The target is a phosphopantetheine-binding protein from Actinomycetes.

Target sequence: MELKELTDLLRECAGVDEGVDLDGDVLDTPFDELGYDSLAVLQVTGVIERDHRIQLSDDTVAEATTPRLLLEFINEQLGAASAVRAA

Starting minibinder sequence: SPFFKSREEYIKAAARFLSDIKPSPEELEARIEKLRRLAEKIGDERFDEVAEYLEEYLEELRQ

The predicted pose of the binder on its target:
């Protein structure tokens, strides 16, 4: 899973605060600075689990504070090589 | 949430997403337990409220 797919899901599931550019350099920006609380992250992870037919770890919502960390959790479960390493 | 009208609508939407995955009763129990731990760990009672909606769904599945 790539950053663009994640930011598309954030836009669809929780919207985008005015002034936030999800197409910018957001990989290491905490979700709360992007305008997303822990319940928004829960919703996005639920969609990812459904769409990719995976189960994320119990603590993903609490520990994945940035898009980079969340993508690392997701890609570990997908069994894919980490595409985040190239960013 | 930037696009929900109320706190209750936001909580119900979260519960609906989790039930729409159509989990087994065992998977649903695990998700409910996860939500209870998140409520305590993060200090956010909204996770308890989502869990309550899922518990109602679990009761329906077991009937």
């Amino acid at each position: 899973m790539e950053l663009k797919e994640l930011t598309d899901l954030l836009r669809e599931c929780a919207g985008v605060d005015e002034g936030v550019d999800l197409d910018g350099d957001v990989l290491d920006t905490p979700f709360d600075e992007l305008g997303y609380d822990s319940l928004a992250v829960l919703q996005v992870t639920g969609v990812i689990e459904r769409d990719h037919r995976i189960q994320l770890s119990d603590d993903t919502v609490a520990e994945a504070t940035t898009p980079r960390l969340l993508l690392e959790f997701i890609n570990e479960q997908l069994g894919a090589a980490s595409a985040v390493r190239a960013a | 949430s930037p696009f929900f009208k109320s706190r209750e609508e936001y909580i119900k939407a979260a519960a609906r997403f989790l039930s729409d995955i159509k989990p087994s009763p065992e998977e649903l129990e695990a998700r409910i337990e996860k939500l209870r731990r998140l409520a305590e760990k993060i200090g956010d009672e909204r996770f308890d409220e989502v869990a309550e909606y899922l518990e109602e769904y679990l009761e329906e599945l077991r009937q």

Every structure and every effect on binding described here is a computed prediction, not a measurement.

The binder's I21, in helix 1, rests against the target's R50. Would you expect I21V to loosen the binder's hold? No, the predicted hold is about the same. Valine is one carbon smaller but still reaches R50. The template, meaning the best design so far and the base for each new variant, remains the starting sequence.

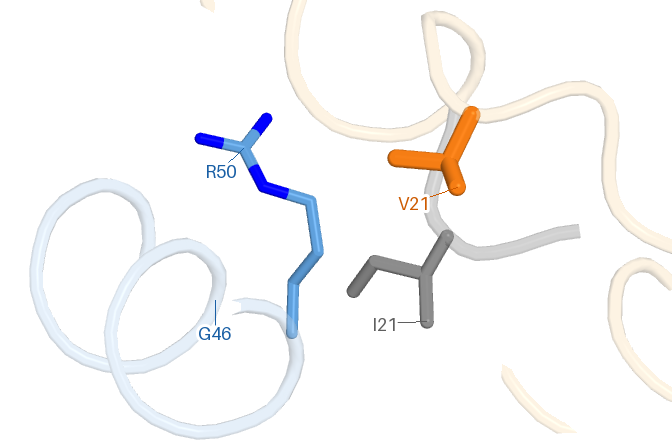
I21V beside target G46 and R50, with the old side chain gray, the new one orange and target residues blue. The close-ups each come from a single predicted structure, whose polar contacts are dashed; a bond that most other predictions lack is treated as absent in the text.

Suppose Y10A+I21V+I42L is introduced. Besides shortening I21, this replaces Y10 in helix 1, which hydrogen-bonds to target D37 and the A40 backbone while lying against D37 and L39, and I42 in helix 2, which touches target A62. What happens to binding? Little change is predicted. A10 only grazes L39, and the binder's A14 loses target Q43, but positions 21 and 42 keep their partners. The tyrosine's hydrogen bonds seem to matter less than their appearance suggests.

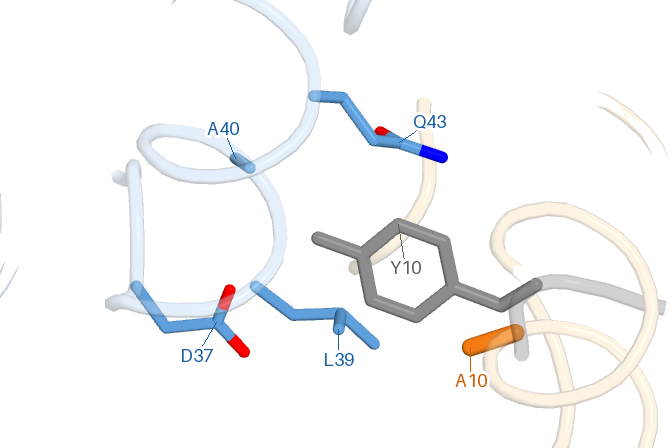
Y10A with target D37, L39, A40 and Q43.

The binder's A14, in helix 1, sits against target L39 and Q43. If A14P is made, does binding suffer? No, it is predicted to hold steady. Proline keeps only the L39 contact, and Y10 loses its hydrogen bond to the target's A40 backbone. Proline often disrupts a helix, yet it appears tolerated here.

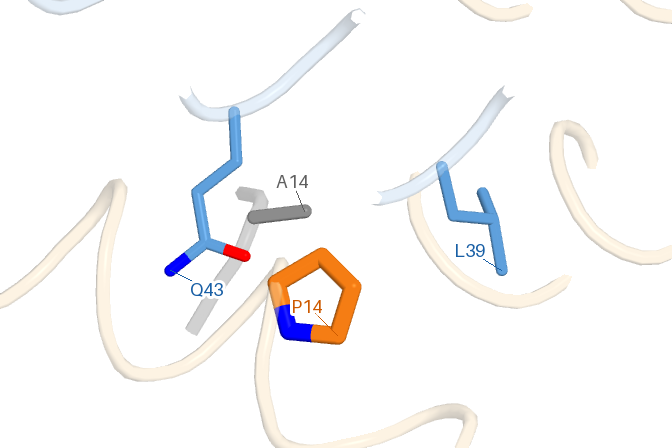
A14P with target L39 and Q43.

P2, in the binder's opening loop, just brushes the target's A14 and D17. If the template acquires P2H, which way does binding move? Probably nowhere, as the prediction stays flat. Histidine leans on D17 and hydrogen-bonds to it, but a bond near a chain end may gain little over the bonds both groups could make with water.

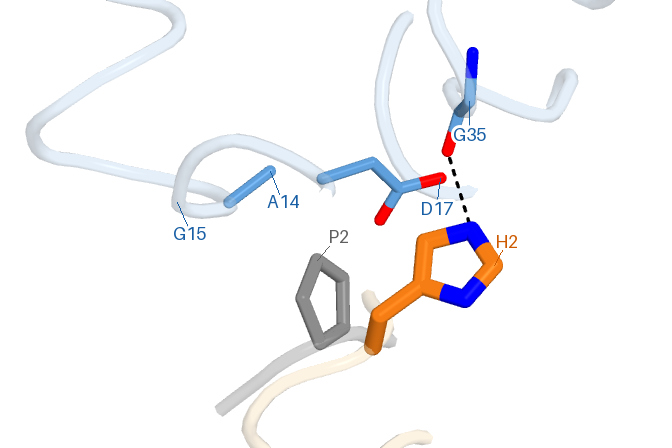
P2H with target A14, G15, D17 and G35.

F17, in binder helix 1, lies against target Q43 and V47. R37, in helix 2, touches target D58 and forms a salt bridge with it, and the loop residue D44 hydrogen-bonds to target S38. What is the verdict on F17L+R37E+D44Q? Unfavorable: predicted binding is weaker. The variant cannot be placed reliably on the target, so its contacts are unknown. Glutamate may repel D58, and leucine may cover less surface than the ring, but these effects cannot be separated.

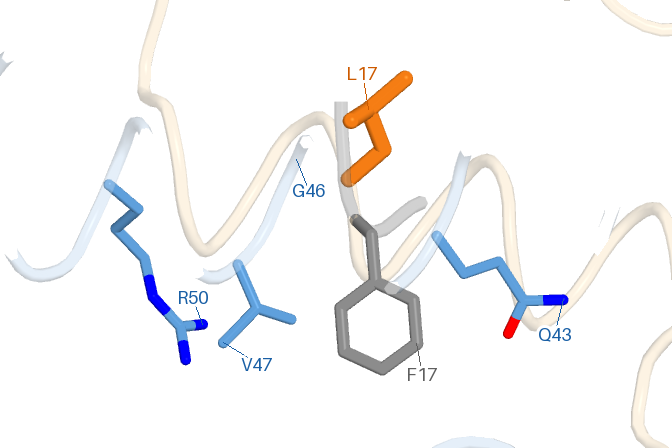
F17L with target Q43, G46, V47 and R50, the variant laid onto the template's pose.

P2A+F17L+R46A replaces the lightly engaged P2, the ring that meets target Q43 and V47, and R46 in helix 3, which pairs with target D37 and touches L39. Which binds more strongly, variant or template? The template is predicted to, and the variant's position on the target is uncertain. Both weakened variants contain F17L, which casts suspicion on it, though each also removes a salt bridge.

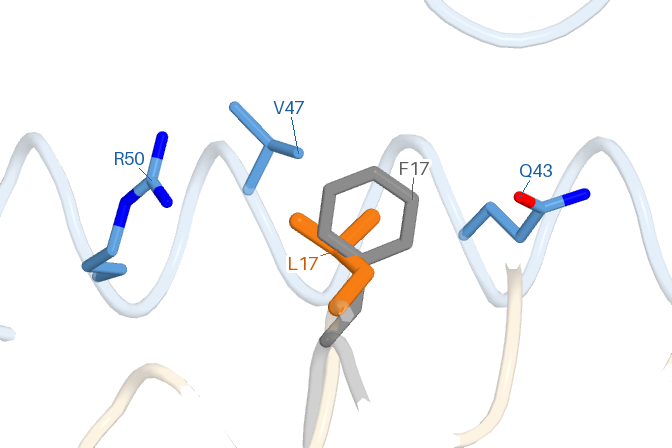
F17L with target Q43, V47 and R50.

Would you expect P2Q, replacing the proline that skims target A14 and D17, to loosen the hold? No, the modelled hold is essentially unchanged. Glutamine finds no lasting partner on the target, and proline probably had little contact to lose.

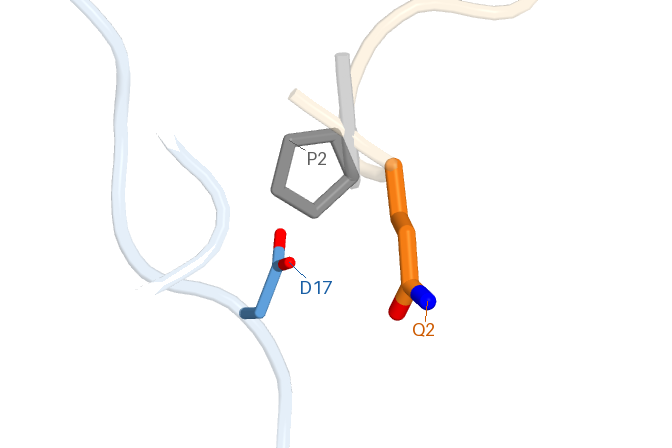
P2Q near target D17, with the template laid onto the variant's pose.

Suppose P2M puts a long hydrophobic side chain at that same glancing contact. What happens to binding? Very little, according to the prediction. Methionine does not settle against the target either, which suggests that this position lies outside the working interface.

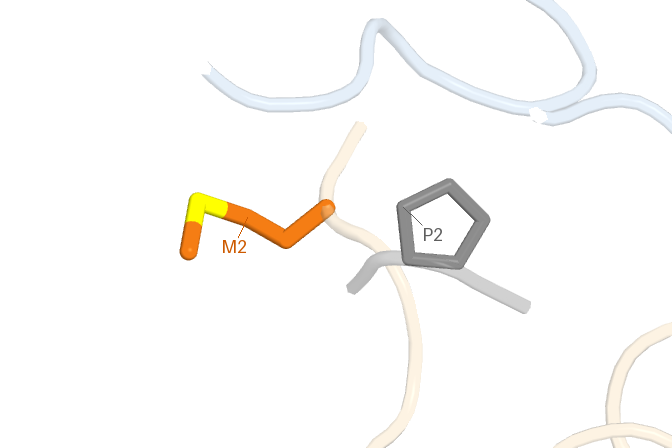
P2M with the template laid onto the variant's pose and no target residue near enough to draw.

The binder's F47, in helix 3, nestles against target S38, L39 and L42, while A14 meets target L39 and Q43, and I42 meets target A62. If A14S+I42R+F47M is made, does binding suffer? Yes, predicted binding suffers, and no dependable arrangement of the complex emerges. Serine and arginine bring polarity to nonpolar positions, and methionine swaps a rigid ring for a flexible chain. Any of these could contribute.

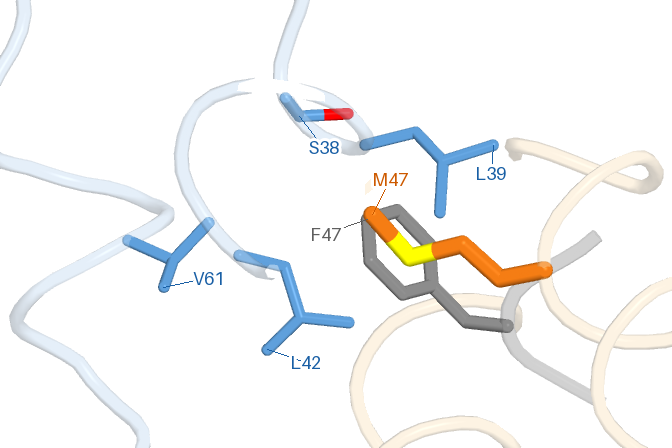
F47M with target S38, L39, L42 and V61.

If the template acquires Y10A alone, giving up the tyrosine that engages target D37, L39 and A40, which way does binding move? The computed binding stays level. Alanine makes only faint contact with L39, while the binder's F17 picks up target G46. As in the earlier combination, the rest of the interface seems able to manage without this ring.

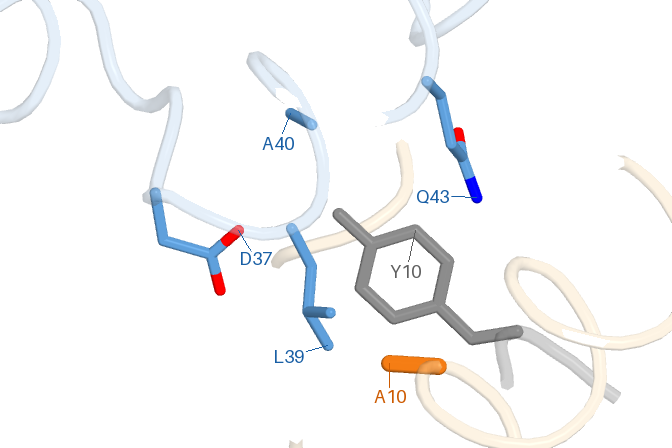
Y10A with target D37, L39, A40 and Q43.

What is the verdict on Y10K, which puts a positive charge where tyrosine meets target D37, L39 and A40? Indifferent: no real change is predicted. Lysine forms a salt bridge with D37 in place of the tyrosine's contacts. Elsewhere, binder F3 leaves target G15, and binder K34 leaves target D58. With aromatic, small and charged side chains faring alike, position 10 looks permissive.

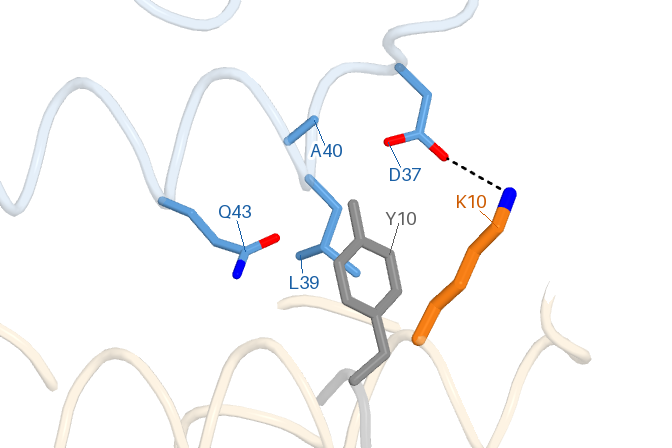
Y10K with target D37, L39, A40 and Q43.

A14L+L35F+F47Y enlarges three binder residues. A14 faces target L39 and Q43, L35 in helix 2 touches target L42, and F47 covers target S38, L39 and L42. Which binds more strongly, variant or template? The prediction favors the template and gives no trustworthy placement for the variant. Crowding around L39 and L42 is a plausible cause, although no single substitution can be blamed.

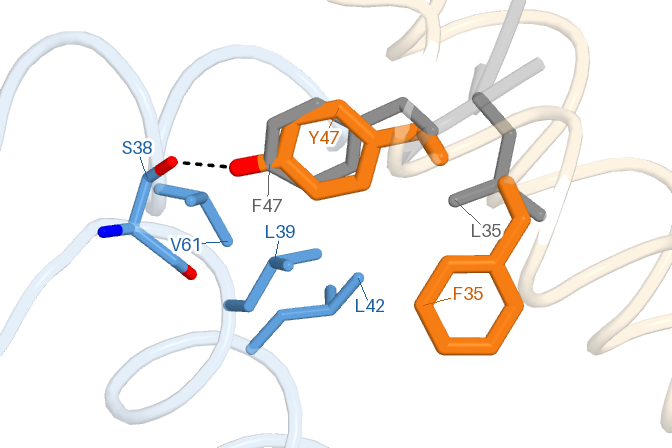
F47Y and L35F with target S38, L39, L42 and V61.

The binder's loop residue F3 touches target G15, K34 in helix 2 lies against target D58, and D44 hydrogen-bonds to target S38. Would you expect F3M+K34L+D44E to loosen the hold? No, it is predicted to stay much the same. M3 has no stable contact, but leucine still meets D58, glutamate keeps the bond to S38, and F47 gains target V61. The replacements at 34 and 44 apparently do the same jobs as the originals.

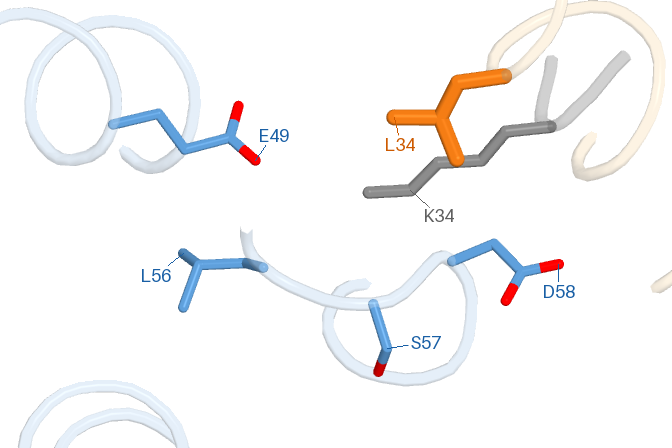
K34L with target E49, L56, S57 and D58.

Suppose K34N shortens the side chain resting on target D58 and removes its charge. What happens to binding? The modelled binding hardly changes. Asparagine only just reaches D58, so that contact probably contributes little in this template.

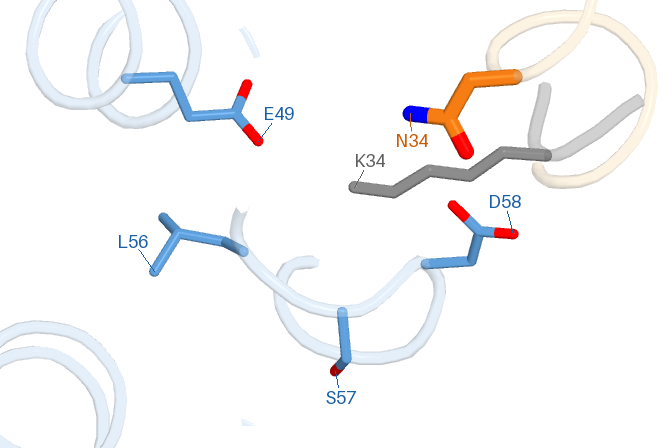
K34N with target E49, L56, S57 and D58.

L35H replaces the helix 2 leucine that touches target L42 with a polar ring. If it is made, does binding suffer? No, predicted binding improves by a large margin, and this variant becomes the template. Histidine still lies against L42, and the differences appear elsewhere. Binder F3 reaches target D17, binder I21 gains a backbone hydrogen bond with target R50, and binder K34 moves from target D58 to L42. Histidine may seat the binder a little differently, but its own contact does not explain so large a gain.

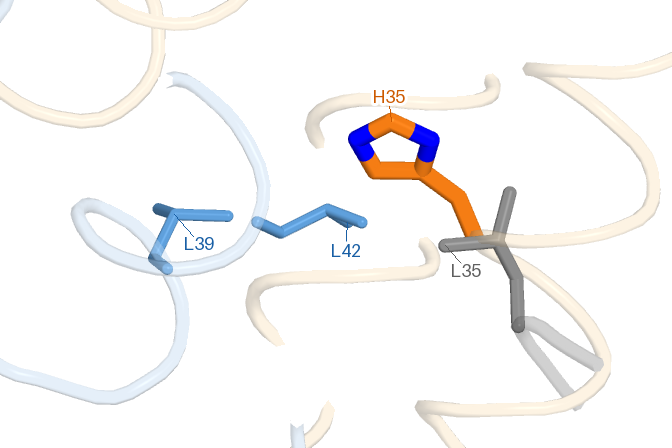
L35H with target L39 and L42.

In this template, the loop residue P23 grazes target R50, L38 in helix 2 contacts target L42, D58 and V61, and F47 covers target S38, L39 and L42. If it acquires P23E+L38V+F47I, which way does binding move? Upward, the prediction says, so these substitutions are carried forward with L35H.

E23 lies along R50 and forms a salt bridge with it. V38 keeps only D58, I47 keeps L39 and L42, and the binder's D44 regains the hydrogen bond to S38 seen in the starting design. Meanwhile, binder F3, A14 and K34 lose touch with target D17, L39 and L42, respectively. The new charge pair may help, and the smaller branched side chains may fit more comfortably, but the credit belongs to the set.

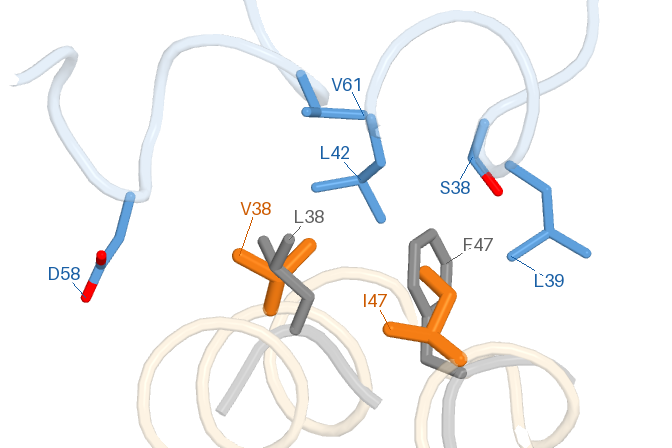
F47I and L38V with target S38, L39, L42, D58 and V61.

The best design overall is therefore P23E+L35H+L38V+F47I. It is predicted to bind far better than the starting design, and its interface is modelled with confidence.

Final sequence: SPFFKSREEYIKAAARFLSDIKESPEELEARIEKHRRVAEKIGDERIDEVAEYLEEYLEELRQ

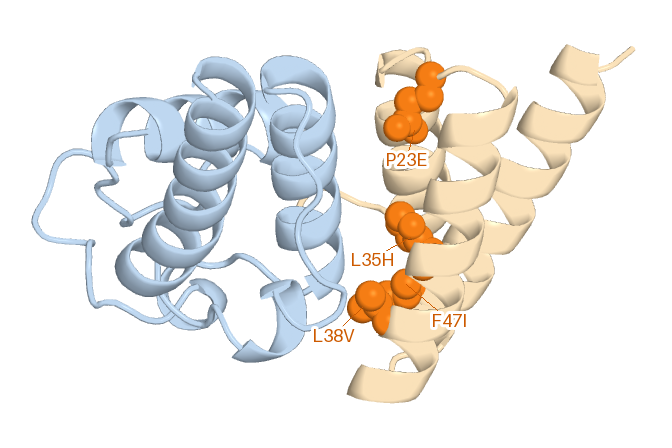
The whole final complex, with the target pale blue, the binder pale orange and side chains that differ from the start as orange spheres.

What does this target want from a binder? The predictions favor moderately sized side chains over its hydrophobic patch, with binder I47 on target L39 and L42, I42 on target V61, and H35 on target L42. Histidine at 35 has the clearest support, as the only substitution to improve predicted binding by itself. From helix 1, the aromatic F17 covers target C13, Q43 and V47, while A14 and L18 also meet Q43.

Around that patch, the favored design matches the target's charges. Binder R31 and K34 pair with target E49, R37 with D58, K41 with D59, and R46 with D37. The target's basic R50 takes an acidic partner, E23, and its S38 takes a hydrogen bond with position 44, where either aspartate or glutamate can serve.

The predictions show little to gain from the substitutions tried at binder positions 2, 3, 10, 21 and 34. They disfavor combinations that shrink F17 while removing a salt bridge, that add bulk at 14, 35 and 47 together, or that put polar residues at 14 and 42 alongside methionine at 47. Each of those cautions applies to the combination, since none of those substitutions was tried alone.